Biochemist: What surface of the target does this nanobody cover?

Structural biologist: A mostly helical face, with adjoining loops and a little strand, on a PqqD family protein from Parvimonas. All structures and binding effects here are computed predictions rather than laboratory measurements.

Biochemist: The target sequence is: MNDIAFIKPQSFLSWQILEDRVIIKNEKDQSYFEFKDTGFEIIRMILCEEVNIRLIVDRISKIYNVDFNVLLSDVEEFLSNLIKDKLVYI

The starting nanobody, numbered sequentially along its chain, is: DVQLVESGGGLVQPGGSLRLSCAASGRTFSDYTMGWFRQAPGKAREFVVAIFPNGAKGDAVSLEGRFTISRDNAKNTVYLQINSLRPEDTAVYYCASSNNGFFPLFNPDGGTIYWGQGTLVTVSS

Predicted starting complex, target first:
Amino acid sequence: MNDIAFIKPQSFLSWQILEDRVIIKNEKDQSYFEFKDTGFEIIRMILCEEVNIRLIVDRISKIYNVDFNVLLSDVEEFLSNLIKDKLVYI
Amino acid sequence: DVQLVESGGGLVQPGGSLRLSCAASGRTFSDYTMGWFRQAPGKAREFVVAIFPNGAKGDAVSLEGRFTISRDNAKNTVYLQINSLRPEDTAVYYCASSNNGFFPLFNPDGGTIYWGQGTLVTVSS
């Protein structure tokens, strides 16, 4: 995955950022998605900031001591699923 | 048909140590990420430590390395060693398992998290 490209939300989404989660609605098909915990942190960065994979991994690594390759792999998998669900693009 | 059962909680003094166990039944979890979370009264559940199938480990930075996870695949059991106990470590401790990577990055890909019932640790003098 290109680690310097910015990750952007799709234009047809609406969302509500709560204290411990974010809820995303696809306005094209009325489906809903809910993200908590570290998924919430990553989604919040994408929705509220201009971020790439490098910045996401850097920020998550400040919260958790975990092997870099494990963290990178999990972040890439999470982002790939967001793309499959039509929530973000690169 | 899958159960995770925590044990070993109790009352301990500040500065002490405690070892929690989590026995899995109904399924072998050698290929699963196993971990521990905790929930203090009135607070959200928080990540403590995890151990991956490849033996790699992760923990929360804020816990300052006082929490160590280990795994015995032959007994289908994970352990949590808690050292230098502090009153703020008082919480219900939950064992968890997932076939989906690092626990905090759940879940658009459909992985399932199995949770134990919890065991209470109280740190008080």

The first candidate combines the binder swaps G58F, G101R, P108N and D109T. How does it fare?

Structural biologist: It is predicted to be neutral, so the start, which has no reliable pose, remains the baseline. Binder Phe58 rests on target Val66, while Arg101 hydrogen-bonds to target Ser73 and forms salt bridges with Asp74 and Glu77. Asn108 only grazes the target and Thr109 makes no lasting contact. Plausible charge pairing brings no overall gain here.

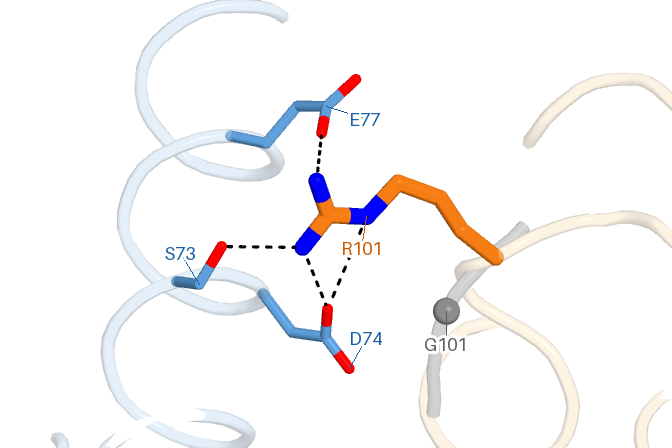
G101R near target Ser73, Asp74 and Glu77, with the old side chain gray, the new one orange and target residues blue. Only one of the repeated predictions is pictured each time, with dashes for its possible hydrogen bonds; some don't hold up in repeat predictions, and the text doesn't count them.

Biochemist: What about K57T and G58I, in CDR2?

Structural biologist: The pair is predicted to boost binding and becomes the baseline. Ile58 packs against target Tyr64 and Val66, while Thr57 brushes Asn65 and Val66. A branched hydrophobic side chain plausibly suits that patch better than glycine, though neither swap is isolated.

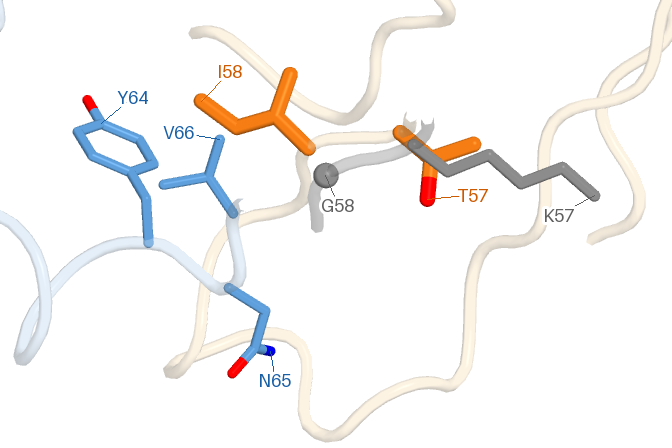
G58I and K57T beside target Tyr64, Asn65 and Val66.

Biochemist: And F102G with L105Y, in CDR3?

Structural biologist: That candidate is predicted to bind far more weakly. In the baseline, binder Phe102 lies against target Asp74, Glu77 and Phe78, and Leu105 has no steady partner. Glycine removes that packing, which may be why no convincing pose remains.

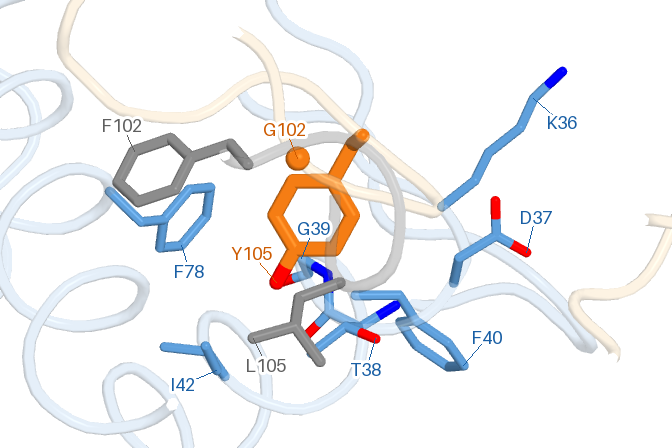
L105Y and F102G on the earlier pose, near target Thr38, Ile42 and Phe78.

Biochemist: How do F102S and F106I do?

Structural biologist: They underperform badly in silico, with no dependable pose. Binder Phe106 normally fills a largely hydrophobic site formed by target Thr38, Gly39, Ile42 and Phe78. Shrinking both rings probably leaves too little nonpolar surface buried.

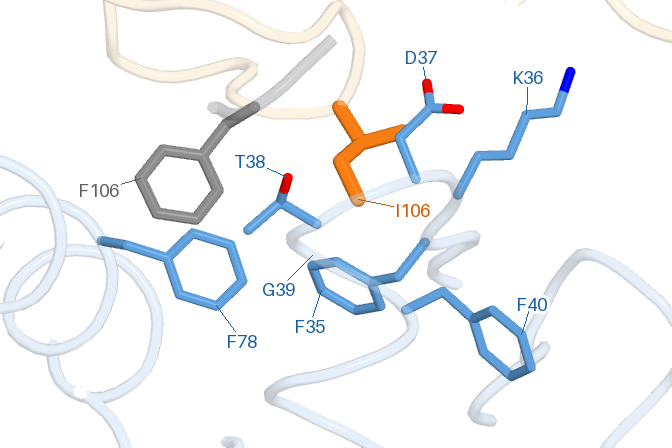
F106I on the earlier pose, near target Thr38, Gly39 and Phe78.

Biochemist: Next are F52L, N100D, G101A and L105G.

Structural biologist: Together they are predicted to be strongly deleterious, and the pose becomes uncertain. Binder Phe52 covers target Val70 in the baseline, while Asn100 and Gly101 skim Glu77 and Asp74. A lost ring or an added negative charge near those acids could be responsible.

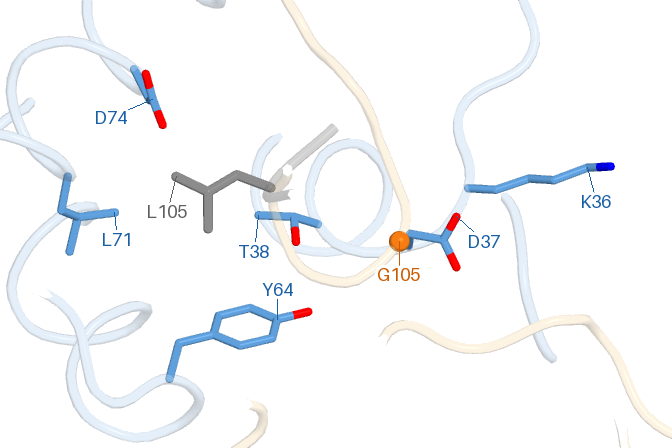
L105G on the earlier pose, near target Thr38, Tyr64 and Leu71.

Biochemist: What of D59V, F102H, L105Y and F106T?

Structural biologist: This candidate is far inferior by the score and cannot be placed with confidence. Binder Asp59 normally hydrogen-bonds to target Asn65 and also pairs with it backbone to backbone. Valine lacks a polar side chain, and both packing phenylalanines turn polar, so the blame cannot be assigned.

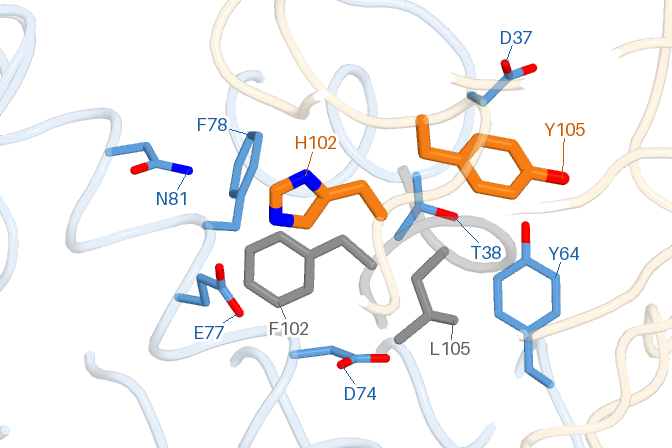
F102H and L105Y on the earlier pose, near target Thr38, Asp74 and Phe78.

Biochemist: And I58F with N107R?

Structural biologist: They are predicted to diminish binding sharply, leaving no trustworthy pose. Ile58's fit against target Tyr64 and Val66 is given up, while Asn107 has no steady contact to lose. Phe58 does reach Val66 in the first candidate, so the ring may not be the culprit.

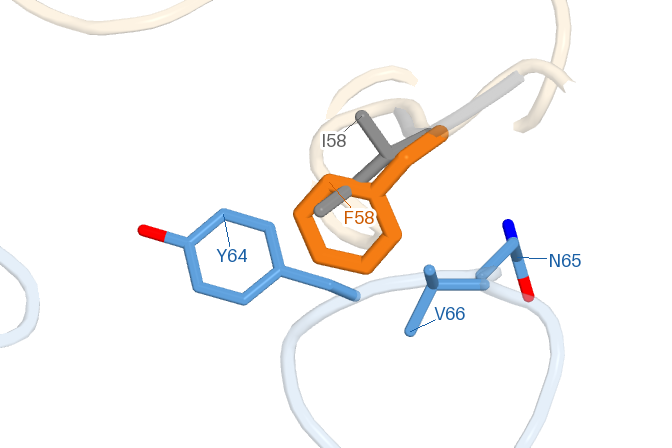
I58F on the earlier pose, beside target Tyr64, Asn65 and Val66.

Biochemist: Consider D59P, F102L, L105M and F106W.

Structural biologist: Predicted binding is much weaker, and the pose is unresolved. Proline has no backbone NH and may upset the pairing with target Asn65, while tryptophan may be too bulky for the site by target Gly39.

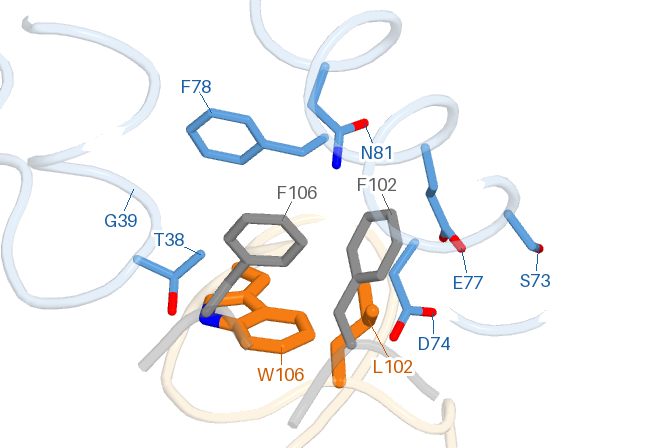
F106W and F102L on the earlier pose, near target Gly39, Asp74 and Phe78.

Biochemist: How about T57N, I58P, D59N and F102Y?

Structural biologist: The set underperforms heavily in silico, without a credible pose. It rewrites the CDR2 stretch lying along target Tyr64 to Val66, where proline could distort the backbone. The added hydroxyl at binder position 102 cannot be judged separately.

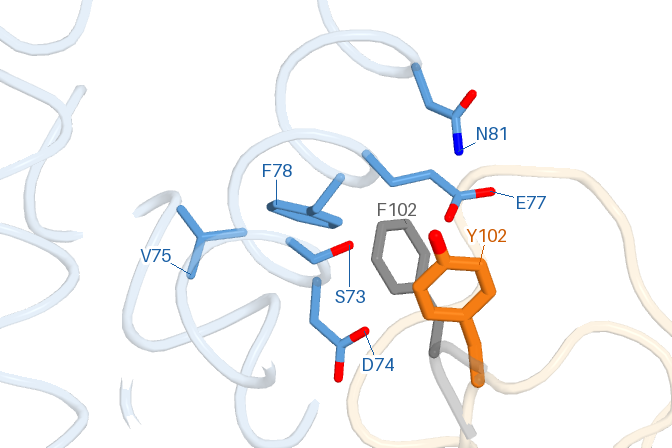
F102Y on the earlier pose, near target Asp74, Glu77 and Phe78.

Biochemist: Then T57R, G101V, F102G and L105F?

Structural biologist: They are predicted to be severely deleterious, with no firm placement. Binder Thr57 and Gly101 touch the target only lightly in the baseline, so the clearest loss is again Phe102's packing, though the larger replacements could also crowd the interface.

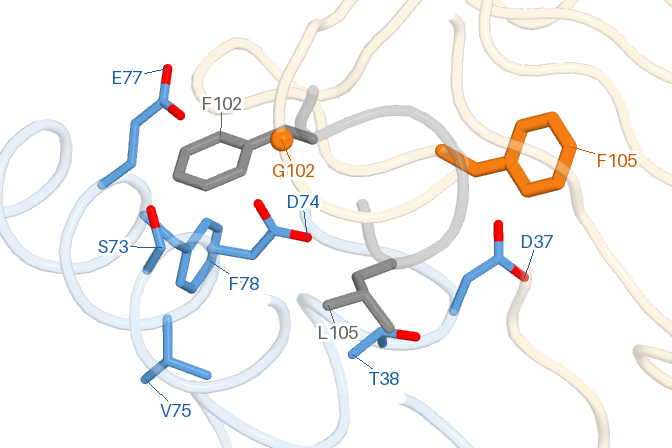
F102G and L105F near target Thr38, Asp74 and Phe78.

Biochemist: What happens with F102L and L105F?

Structural biologist: Predicted binding is about unchanged, and the baseline stays. Leu102 keeps contact with target Asp74 and Glu77 but not Phe78. Phe105 now reaches target Thr38 and Asp74, without a net benefit.

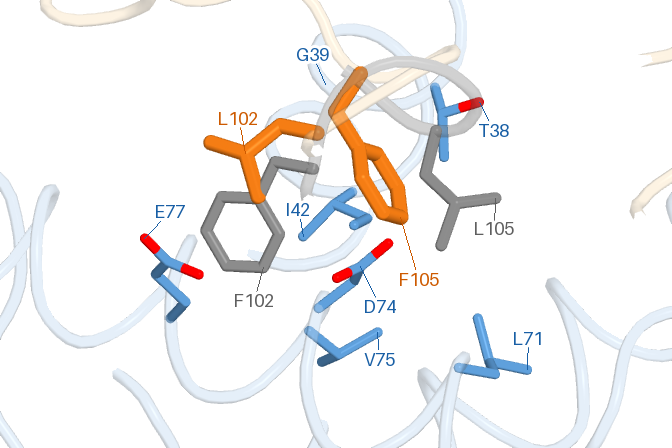
L105F and F102L near target Thr38, Asp74 and Glu77.

Biochemist: And F102L alone?

Structural biologist: It too is predicted to be neutral and is not kept. Leu102 packs only on target Asp74, and binder Ala60 loses touch with target Tyr64. A sizeable hydrophobic side chain apparently suffices here, even without a ring.

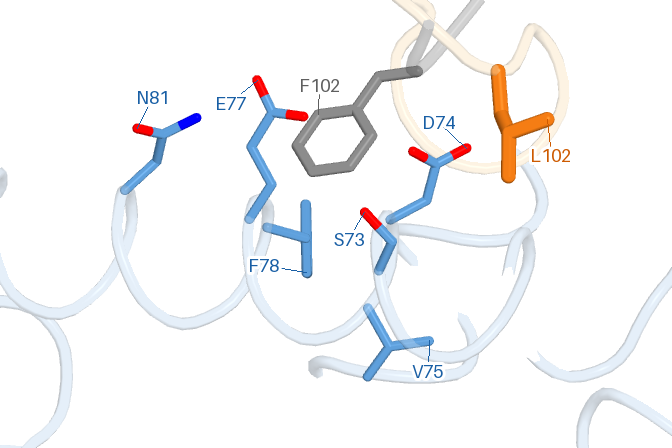
F102L near target Asp74, Glu77 and Phe78.

Biochemist: What do I58K and N107V do?

Structural biologist: They are far inferior by the score, and no clear pose emerges. Lysine puts a charge where Ile58 covers target Tyr64 and Val66, a likely mismatch. However, both candidates that change positions 58 and 107 together fare poorly, so either position could matter.

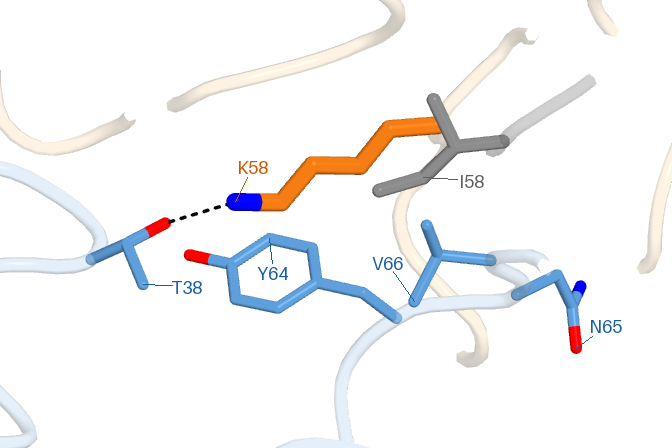
I58K beside target Tyr64, Asn65 and Val66.

Biochemist: What about P104F, in CDR3?

Structural biologist: It is predicted to bind more tightly and becomes the baseline. Pro104 has no stable contact, whereas Phe104 packs on target Glu77, Phe78 and Asn81, probably burying more surface. The interface also shifts: binder Phe102 and Phe106 give up packing on Asp74 and Thr38, respectively. In the framework, Phe37 meets target Asp37, Phe47 meets Thr38, and Arg45 approaches the like-charged Lys36.

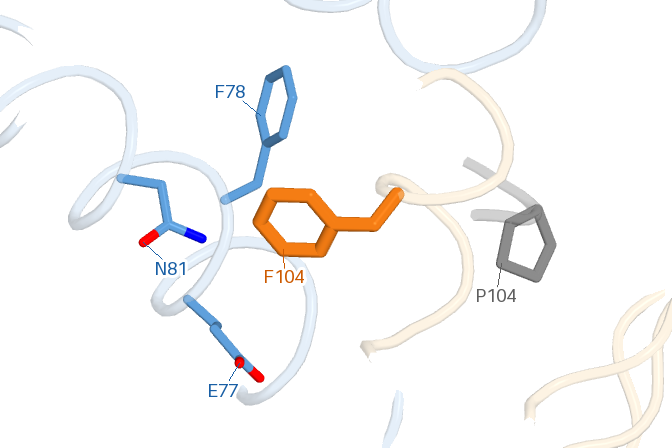
P104F near target Glu77, Phe78 and Asn81, with the old binder laid onto the new pose.

Biochemist: From there, what does F102N do?

Structural biologist: It is predicted to diminish binding greatly. In this baseline, Phe102 packs on target Thr38 and Tyr64 and makes backbone hydrogen bonds to Thr38 and Asp74. Asn102 merely grazes Asp74 and Glu77. Binder Phe47 also leaves Thr38, and Phe103 leaves Ile42 and Ile60, suggesting that the ring supports its neighbours in this arrangement.

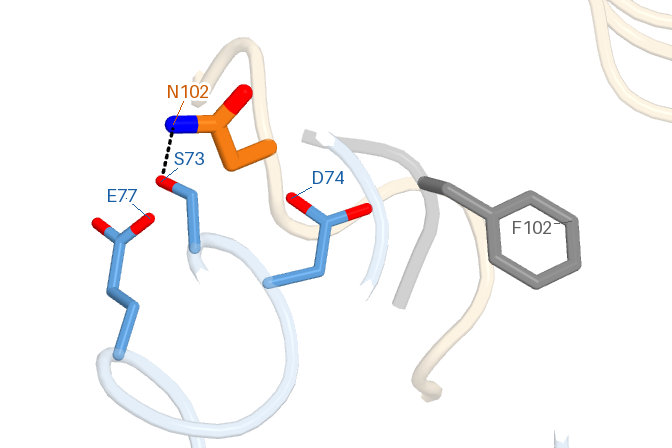
F102N near target Ser73, Asp74 and Glu77, with the old binder laid onto the new pose.

Biochemist: And I58L with N100S?

Structural biologist: The pair underperforms in silico. Leu58 still packs on target Tyr64 and Val66, while Ser100 loses a faint touch on Glu77. The framework contacts with target Lys36, Asp37 and Thr38 also disappear. The small local changes do not readily explain this.

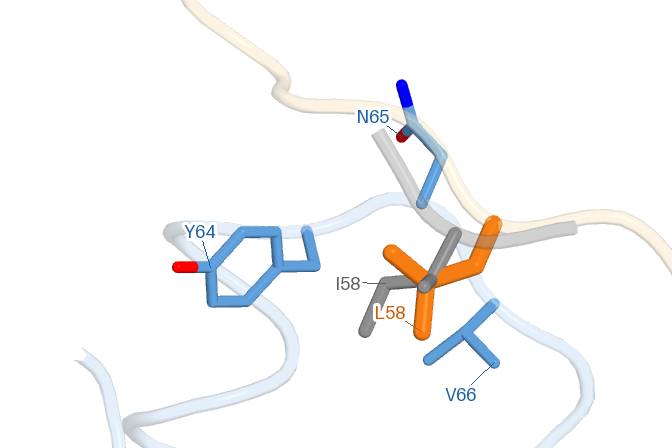
I58L beside target Tyr64, Asn65 and Val66.

Biochemist: How do F52Y, F102N, N107T and P108S fare?

Structural biologist: Together they are predicted to be beneficial, and all are carried forward. Tyr52 keeps the packing on target Val70 and adds a hydrogen bond to Asp74. Asn102 now hydrogen-bonds to Glu77 and to Asp74, including its backbone. Asn107 only skims target Glu34, whereas Thr107 rests on Lys36 and bonds to its backbone. Ser108 gives up proline's packing on target Phe33 to Phe35, just brushing Glu34.

The loop also resettles. Binder Phe103 leaves target Ile42, Ile60 and Leu71 to take over Phe102's role at Thr38 and Tyr64, while Phe104 occupies the hydrophobic site. That may explain why F102N, costly alone, works here, but no single swap can take the credit.

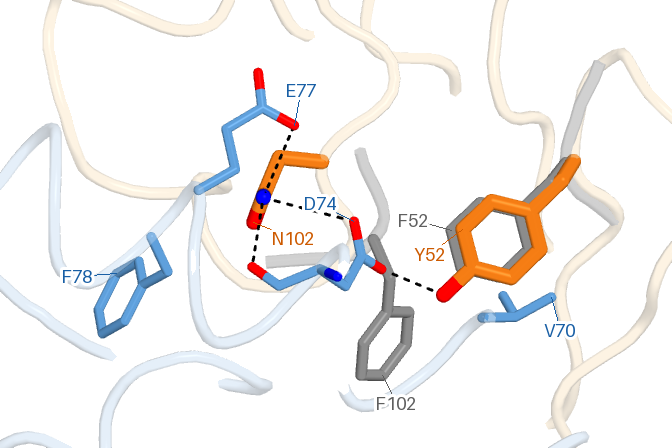
F102N and F52Y near target Val70, Asp74 and Glu77, with the old binder laid onto the new pose.

Biochemist: Which design is best overall?

Structural biologist: That one, carrying F52Y, K57T, G58I, F102N, P104F, N107T and P108S. It is far superior to the start by the score, although its predicted interface is only moderately confident.

Its sequence is: DVQLVESGGGLVQPGGSLRLSCAASGRTFSDYTMGWFRQAPGKAREFVVAIYPNGATIDAVSLEGRFTISRDNAKNTVYLQINSLRPEDTAVYYCASSNNGNFFLFTSDGGTIYWGQGTLVTVSS

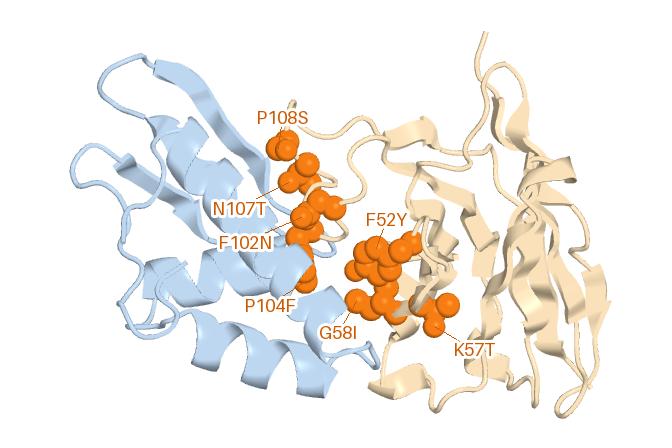
The final complex, with the target pale blue, the binder pale orange and side chains that differ from the start as orange spheres.

Biochemist: So what does this target want from a binder?

Structural biologist: The predictions favor an aromatic ring in the site lined by target Thr38, Gly39, Ile42, Ile60, Leu71, Val75 and Phe78. Binder Phe104 supplies it, with Leu105 on Phe78 and Phe103 on Thr38 and Tyr64. Along target Ile63 to Val66, they favor hydrophobic packing from Ile58 and backbone pairing from Asp59 and Val61. Target Asp74 and Glu77 suit neutral hydrogen-bond donors such as Tyr52 and Asn102. At the other edge, Thr107 holds the backbone of target Lys36, while framework Phe37 packs on target Asp37 and Arg45 forms a salt bridge with it.

They argue against stripping hydrophobic bulk from CDR3 unless another ring takes its place. Proline at binder position 58 or 59 and lysine at 58 also look risky, though these appear only alongside other swaps.